An arginine on a strand of the target, a pyocin activator PrtN family protein from Pseudomonadota, stood out in a binding site rich in leucines. The site also took in helices and loops bearing histidines, a proline and an aspartate.

The target sequence was: MSISLREAFLDAILDGTLGKGLLVTRQEVIALFPGFSENYKKVFLSNSEMSTATHSPTYKKFTQRVSDGIYRVHPQVLVERLSEREQQLAG

The starting binder, a nanobody (VHH), was: EVQLVESGGGLVQPGRSLTLSCAASGFTVSDFVMGWYRQAPGKQRELVAAIDDSGTMYADSVKGRFTISRDNAKNSIYLQMNSLRPEDTALYYCAALDLGIRKLYWGQGTQVTVSS

This is the structural model for those sequences.
Amino acid sequence: MSISLREAFLDAILDGTLGKGLLVTRQEVIALFPGFSENYKKVFLSNSEMSTATHSPTYKKFTQRVSDGIYRVHPQVLVERLSEREQQLAG
Amino acid sequence: EVQLVESGGGLVQPGRSLTLSCAASGFTVSDFVMGWYRQAPGKQRELVAAIDDSGTMYADSVKGRFTISRDNAKNSIYLQMNSLRPEDTALYYCAALDLGIRKLYWGQGTQVTVSS
């Protein structure tokens, strides 16, 4: 079963191999995920950015831009990903 | 052993304020992503507010009314809830997310009921 860039990204944060706390950079995403196209990785964080009018994430919109190339990941999607992985391991 | 103990819940009238506290032990709150979640009857648990070294985040439904804070000296987090509404009625949970070992800790919850 293939894993999406979203899943690989969230898993890397949860494993402590990507980012500093909730903060991640575009360059880290480009450098870390060799199984995905460079163009997709370059735009992944910005394409996942939440509207400035909301602090509630969706499946596809869950980052907040802090500065150029630096994003904060909404903790709700990390909690949800952790629950998904626990169910997969148990099942 | 990691423990999270919430307090400060109760029955309050609409428009009033309430402060929730969460005392943590077994870890340092500044090392974790700390948060408050709530669950109303028949609904899914939802994030209310979160805090770490990078800042705070709030659910849209509480923005401008609730404030999360962290006191590192007391190893505690707080939720100041102003202008309370009946729809804020829920069981409120303190949560701690340990990035690096994929571990999430929950408290037992404290009930907030907003009713005339």
């Amino acid at each position: 079963m293939s894993i999406s860039l979203r899943e690989a990204f969230l898993d890397a944060i949860l494993d402590g191999t990507l980012g500093k706390g909730l903060l991640v950079t575009r360059q880290e995403v480009i450098a870390l995920f060799p199984g995905f196209s460079e163009n997709y990785k370059k735009v992944f964080l910005s394409n996942s950015e939440m509207s400035t009018a909301t602090h509630s994430p969706t499946y596809k919109k869950f980052t907040q831009r802090v500065s150029d190339g630096i994003y904060r990941v909404h903790p709700q999607v990390l909690v949800e990903r952790l629950s998904e992985r626990e169910q997969q391991l148990a099942g | 052993e990691v423990q999270l103990v919430e307090s400060g819940g109760g029955l309050v009238q609409p428009g009033r304020s309430l402060t929730l506290s969460c005392a943590a032990s077994g870890f340092t709150v500044s090392d974790f992503v700390m948060g408050w979640y709530r669950q109303a009857p028949g609904k899914q648990r939802e994030l209310v507010a979160a805090i770490d070294d990078s800042g705070t985040m709030y659910a849209d439904s509480v923005k401008g009314r609730f404030t999360i804070s962290r006191d590192n000296a007391k190893n505690s987090i707080y939720l100041q809830m102003n202008s309370l509404r009946p729809e804020d009625t829920a069981l409120y949970y303190c949560a701690a997310l340990d990035l690096g070992i994929r571990k999430l800790y929950w408290g037992q919850g404290t009930q907030v009921t907003v009713s005339s």

All structures and effects on binding were predicted by computation, and none was measured experimentally. Residues were numbered sequentially along each chain, without an antibody numbering scheme.

Initially, the binder's CDR2 loop lay against target Leu22, Leu23 and the surface around Arg72, while CDR3 met helical residues including target Leu14, Asp15, Val79 and Arg85. Framework residues Asp60 and Lys63 reached the target loop around His55. Each step introduced a mutation into the best design so far.

Relative to the starting design, Met57Phe in CDR2 strengthened the predicted association with the target. Methionine had rested against target Gln64, Arg72, His74 and Pro75, and phenylalanine exchanged Gln64 for Leu22 while keeping the rest. A broad, rigid ring probably suited this surface of leucine, proline and histidine better than a flexible chain did. The mutation was carried forward.

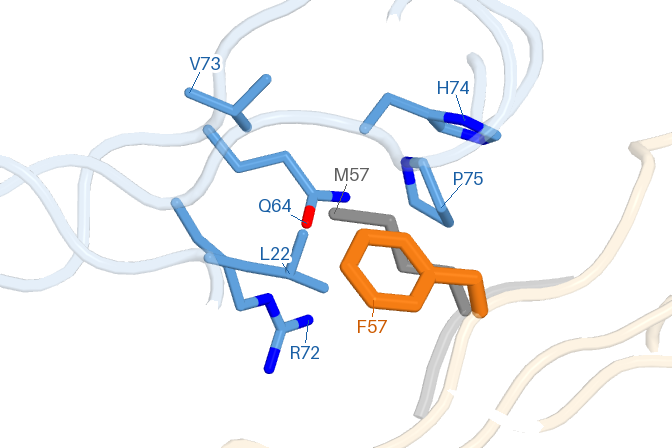
Met57Phe is shown with the old side chain in gray, the new one in orange, and target Leu22, Gln64, Arg72, His74 and Pro75 in blue. Each close-up shows one of several predicted models, with close polar atoms joined by dashes; the text counts only contacts that most of the models share.

Ser54Leu, also in CDR2, lowered the binder's predicted affinity. Both residues touched target Leu23, but the hydrogen bond from the serine backbone to target Arg72 disappeared, as did the contact between binder Asp52 and target Leu22. The added bulk may have displaced the loop, and serine was retained.

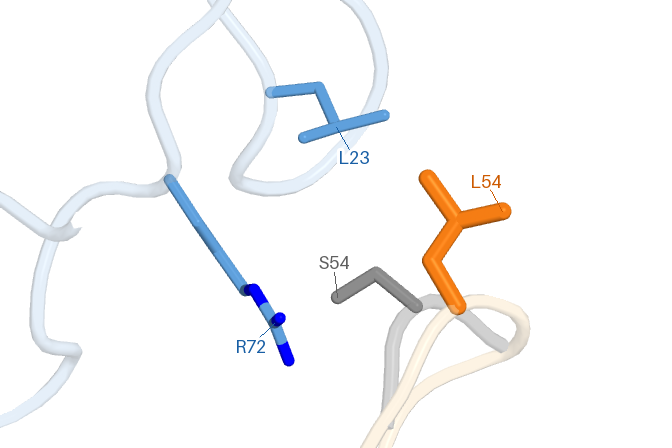
Ser54Leu is shown beside target Leu23 and Arg72.

Modelled engagement of the target by the Phe57Val variant waned sharply. Whereas phenylalanine had lain against target Leu22, Arg72, His74 and Pro75, the variant could not be placed reliably on the target. Short, branched valine presumably could not span a surface that methionine and phenylalanine both reached, so hydrophobicity alone seemed insufficient. Phenylalanine stayed.

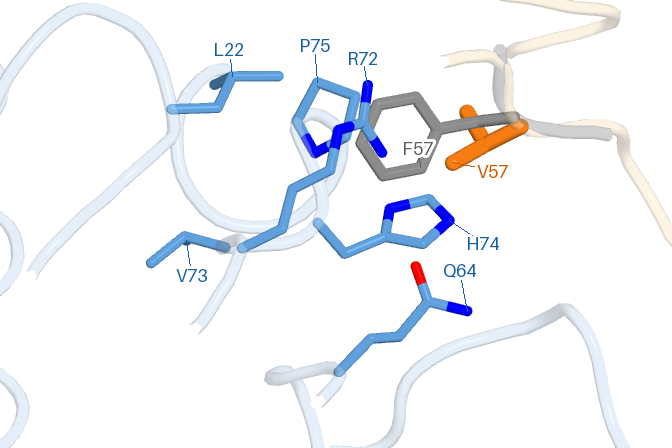
Phe57Val is shown among target Leu22, Arg72, His74 and Pro75.

With Arg102Trp in CDR3, engagement was predicted to fade. Arginine had formed a backbone-to-backbone hydrogen bond with target Leu14 and a salt bridge with Asp15, although it lay near the like charge of target Arg85. Tryptophan gave these up, bonding to the backbone of target Ile13 and contacting Ile13, Leu14, Leu78 and Leu82.

The binder also shifted. Its Tyr37 gained a hydrogen bond to target Gln76 and its Asp52 a salt bridge to target Arg72, but Asp52 and Phe57 left target Leu22, and Ser54 lost its backbone bond to Arg72. Accommodating the indole apparently cost more than the new contacts returned, and the mutation was discarded.

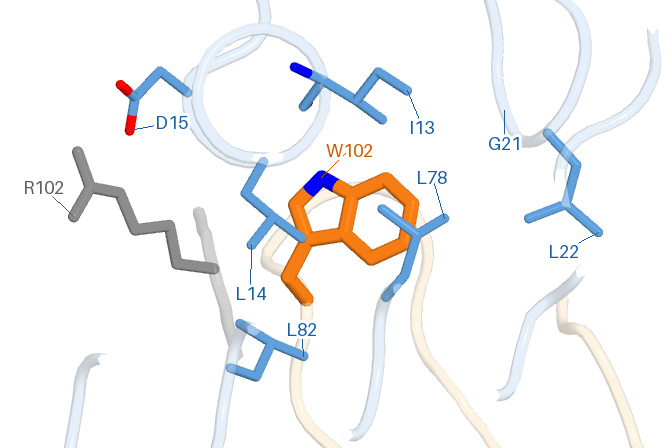
Arg102Trp is shown with target Ile13, Leu14, Asp15, Leu78 and Leu82.

Relative to the best design so far, Thr56Ser did not appreciably alter the computed association. Either residue at this CDR2 position only grazed target Arg72, suggesting that the threonine methyl group contributed little. Threonine was kept.

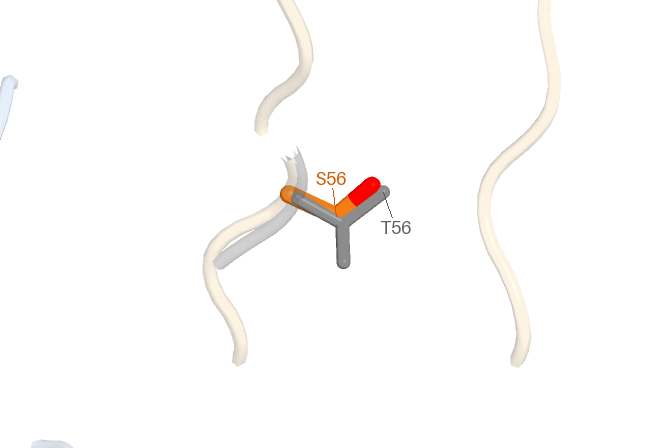
Thr56Ser is shown with no target residue near enough to be drawn.

Asp52Asn in CDR2 greatly lowered the expected affinity. Aspartate had contacted target Leu22, whereas the asparagine variant yielded no dependable bound arrangement. Because the residues are similar in size, the negative charge may have mattered, perhaps by organizing the loop or complementing nearby target Arg72. The Leu22 contact alone did not explain the loss. Aspartate remained.

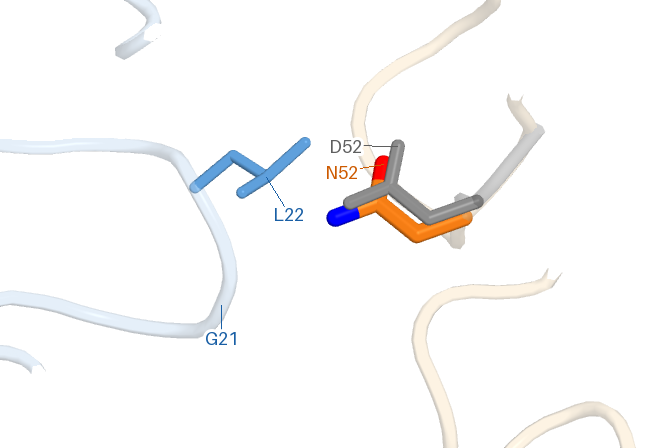
Asp52Asn is shown next to target Gly21 and Leu22.

Predicted engagement by the Arg102Ser variant intensified. Serine preserved the packing and backbone-to-backbone bond with target Leu14, added a side-chain hydrogen bond to that residue's backbone, and replaced the salt bridge to target Asp15 with a hydrogen bond. No positive charge at this position now faced target Arg85. A close-fitting hydroxyl and relief of repulsion could both have contributed, and the mutation joined Met57Phe in the best design so far.

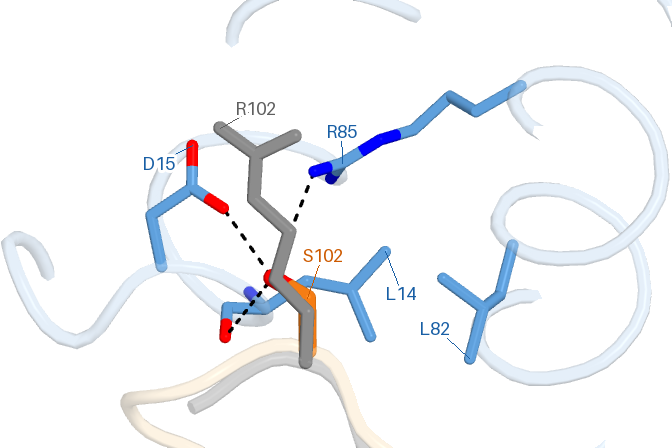
Arg102Ser is shown with target Leu14, Asp15, Leu82 and Arg85.

The Gly100Met variant was expected to engage the target less well. This CDR3 glycine had made its own main-chain hydrogen bond with the backbone of target Leu14. Methionine found no lasting contact, and neighboring binder Leu99 came away from target Ile13 and Leu14. Glycine, which was retained, probably allowed a turn or close approach that a side chain hindered.

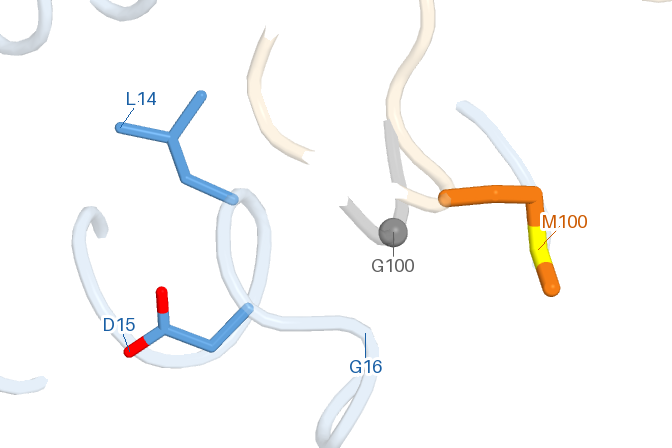
Gly100Met is shown near target Leu14, Asp15 and Gly16.

Compared with the best design so far, Ser102Tyr greatly weakened the predicted association. Tyrosine hydrogen-bonded to target Arg85 and the backbone of Asp11, and lay against Leu14, Asp15, Leu82 and Arg85, but the serine's hydrogen bonds to Leu14 and Asp15 were gone. As with tryptophan, a longer reach seemed a poor substitute for close backbone pairing. The mutation was not adopted.

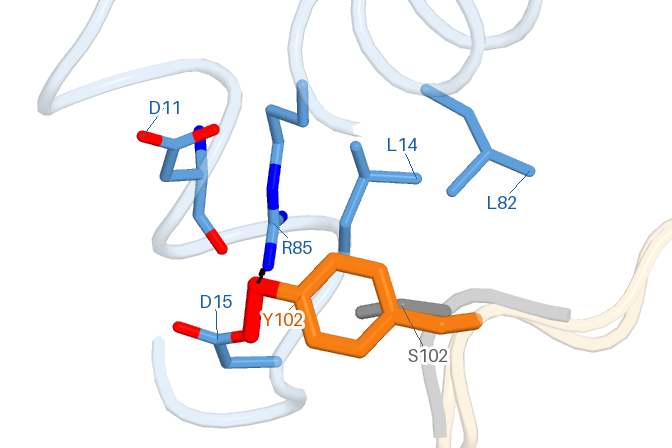
Ser102Tyr is shown with target Asp11, Leu14, Asp15, Leu82 and Arg85.

At the same position, Ser102Asn reduced the computed affinity. Asparagine still hydrogen-bonded to target Asp15 and touched Leu14, and it also reached Leu82, but it lacked the serine's bonds to the Leu14 backbone. Even a modestly larger polar residue thus appeared to disturb the local geometry, and serine stayed.

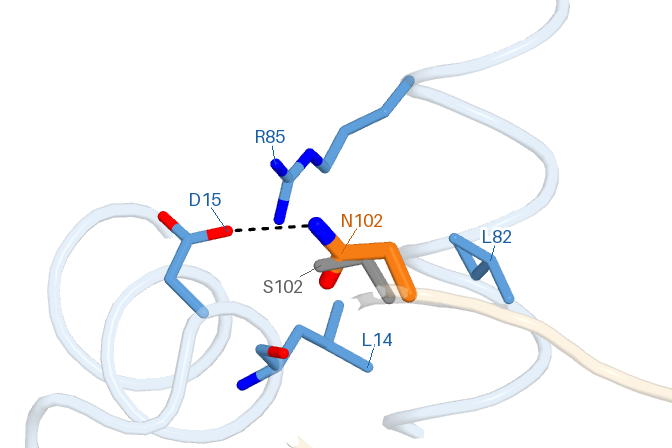
Ser102Asn is shown beside target Leu14, Asp15, Leu82 and Arg85.

Modelled engagement by the Asp52Ile variant fell steeply. Isoleucine contacted target Leu22 as aspartate had, but binder Ser54 no longer packed against target Arg72, binder Thr56 lost a backbone hydrogen bond to that arginine, and binder Leu99 left target Ile13. Together with the asparagine result, this suggested that aspartate helped position the surrounding interface in a way that neither neutral replacement could. It was again retained.

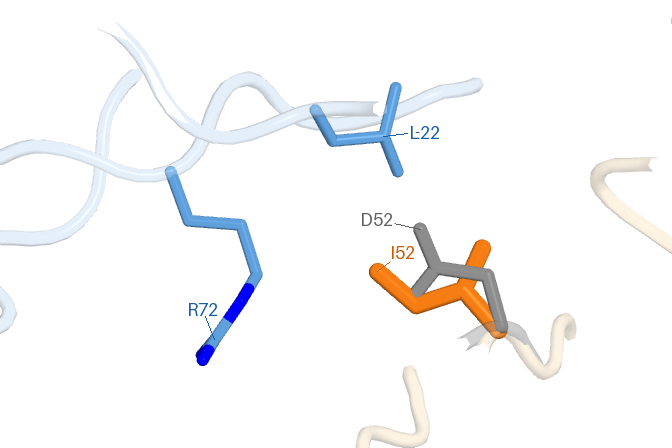
Asp52Ile is shown with target Leu22 and Arg72.

With Ala59Asn in CDR2, engagement was predicted to remain about steady. Alanine and asparagine each made only glancing contact with target Ser56, so the added amide apparently found no useful partner at this edge of the site. Alanine was left in place.

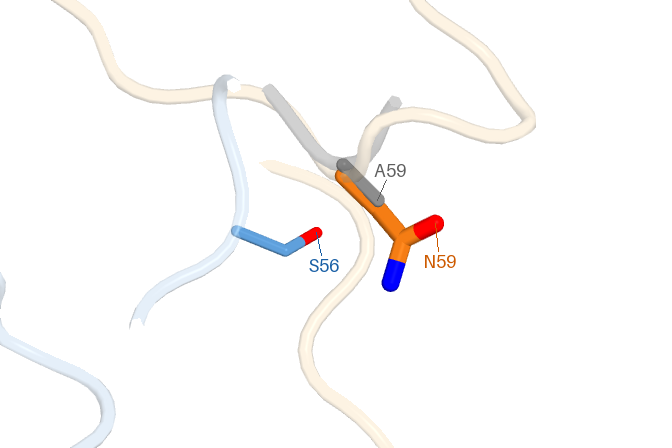
Ala59Asn is shown near target Ser56.

Against the best design so far, Gly100Ser weakened the modelled association. The glycine's backbone bond with target Leu14 vanished, and serine made no stable contact in its place. Binder Leu99 again lost target Ile13 and Leu14, and binder Ser102 lost its main-chain pairing with Leu14. That so small a side chain disrupted its neighbors supported the inference that the loop's shape depended on glycine, which was kept.

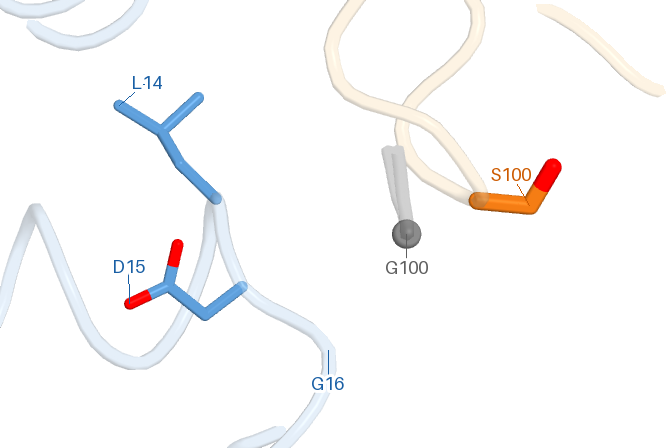
Gly100Ser is shown alongside target Leu14, Asp15 and Gly16.

The effect of Ser102Glu was a large drop in predicted affinity. Glutamate formed a salt bridge with target Arg85 and a hydrogen bond to the backbone of Asp15, but it placed a negative charge beside that aspartate and surrendered the serine's bonds to Leu14. New hydrogen bonds from binder Tyr37 to target Gln76 and from binder Lys63 to target His55 did not compensate. With Asp15 and Arg85 both nearby, either charge at position 102 probably met repulsion as well as attraction. The mutation was set aside.

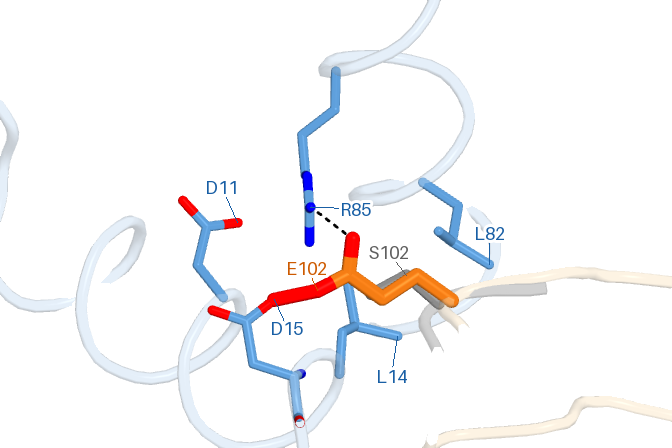
Ser102Glu is shown among target Asp11, Leu14, Asp15, Leu82 and Arg85.

Computed engagement by the Tyr58Gln variant persisted essentially unchanged. This CDR2 position merely brushed target His55 before and after the mutation, so its ring seemed to add little, unlike that of adjacent binder Phe57. Tyrosine remained.

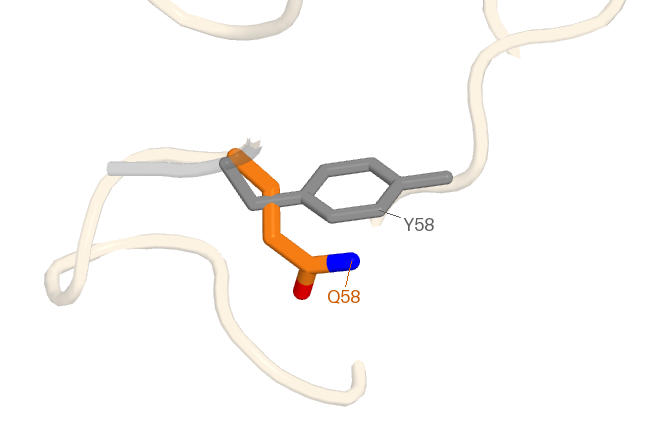
Tyr58Gln is shown without target residues, none being close enough to draw.

The Ser54Met variant's engagement was expected to diminish. In the best design so far, serine touched target Leu23 and Arg72 and hydrogen-bonded to the arginine through both backbone and side chain. Methionine kept only Leu23, while binder Asp52 gained a salt bridge to Arg72 and lost target Leu22. The new ion pair apparently did not make up for these losses, and serine was kept.

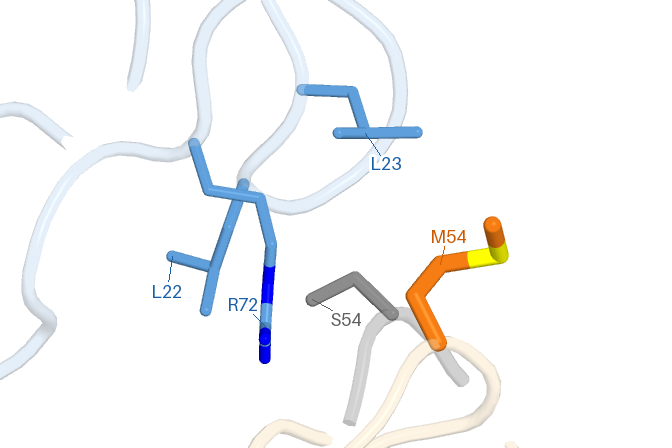
Ser54Met is shown with target Leu22, Leu23 and Arg72.

Relative to the same design, Ser54Trp weakened the predicted association. Tryptophan lay against target Lys20 and Leu23, and binder Phe57 gained contact with target Gln64, but the serine's interactions with Arg72 were lost. Leucine, methionine and tryptophan had all forfeited hydrogen bonding to this arginine, making that a plausible common cause. The mutation was dropped.

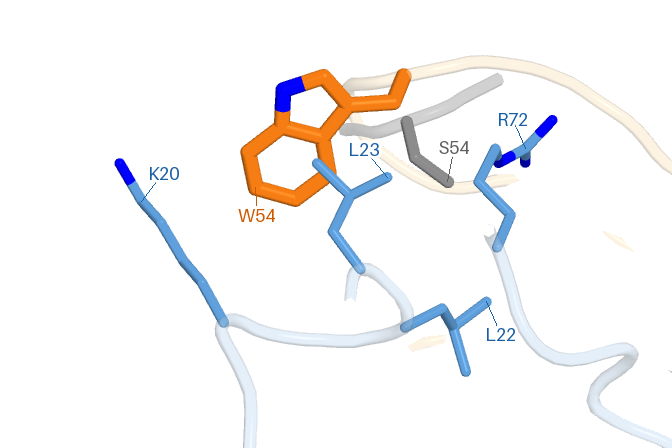
Ser54Trp is shown beside target Lys20, Leu22 and Leu23.

Tyr58Ile left the binder's expected affinity about the same. Like tyrosine and glutamine, isoleucine scarcely reached target His55, consistent with a peripheral position that tolerated aromatic, polar and aliphatic residues. The mutation was not carried forward.

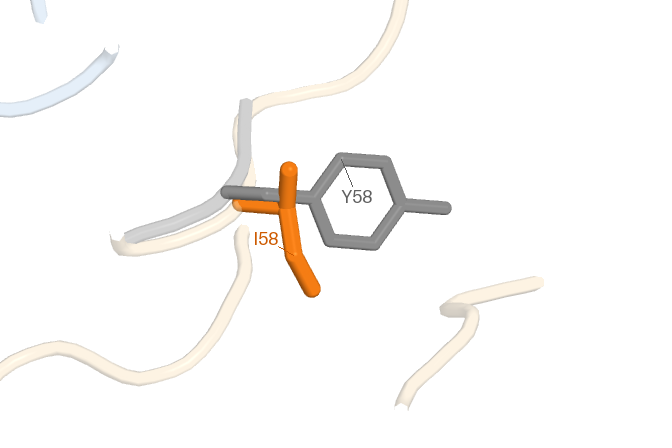
Tyr58Ile is shown with no target residue within drawing distance.

The best design overall combined Met57Phe and Arg102Ser. It was predicted to bind far better than the starting nanobody, with moderate confidence in the modelled interface.

Its sequence was: EVQLVESGGGLVQPGRSLTLSCAASGFTVSDFVMGWYRQAPGKQRELVAAIDDSGTFYADSVKGRFTISRDNAKNSIYLQMNSLRPEDTALYYCAALDLGISKLYWGQGTQVTVSS

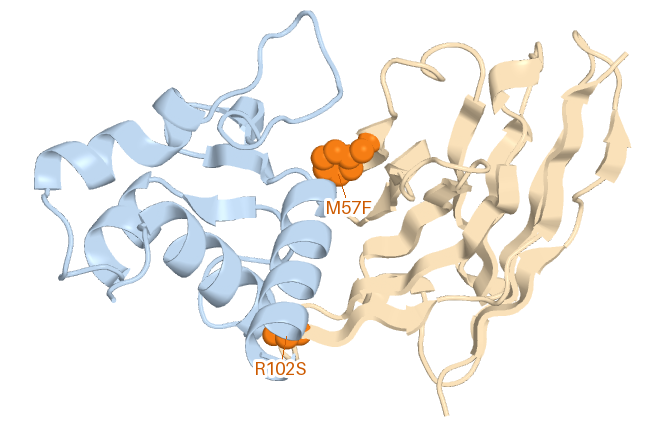
The whole complex is shown with the target in pale blue, the binder in pale orange, and the Met57Phe and Arg102Ser side chains as orange spheres.

Taken together, the predictions favored a binder that paired aromatic packing with closely placed hydrogen bonds. In CDR2, they favored phenylalanine at position 57 against target Leu22, Arg72, His74 and Pro75, aspartate at 52 beside Leu22, and serine at 54 bonded to Arg72. In CDR3, they favored glycine at 100 and a small, neutral serine at 102, both paired with the backbone of target Leu14, while binder Leu99 rested on target Ile13 and Leu14. Binder positions 56, 58 and 59 were indifferent to the replacements tried, and the framework contacts went untested.

The changes to avoid, according to the predictions, were a short branched residue at 57, loss of the carboxylate at 52, hydrophobic bulk at 54, a side chain at 100, and larger or charged residues at 102. Added contacts generally failed to raise predicted affinity when they came at the expense of hydrogen bonds to target Arg72 or the backbone of target Leu14.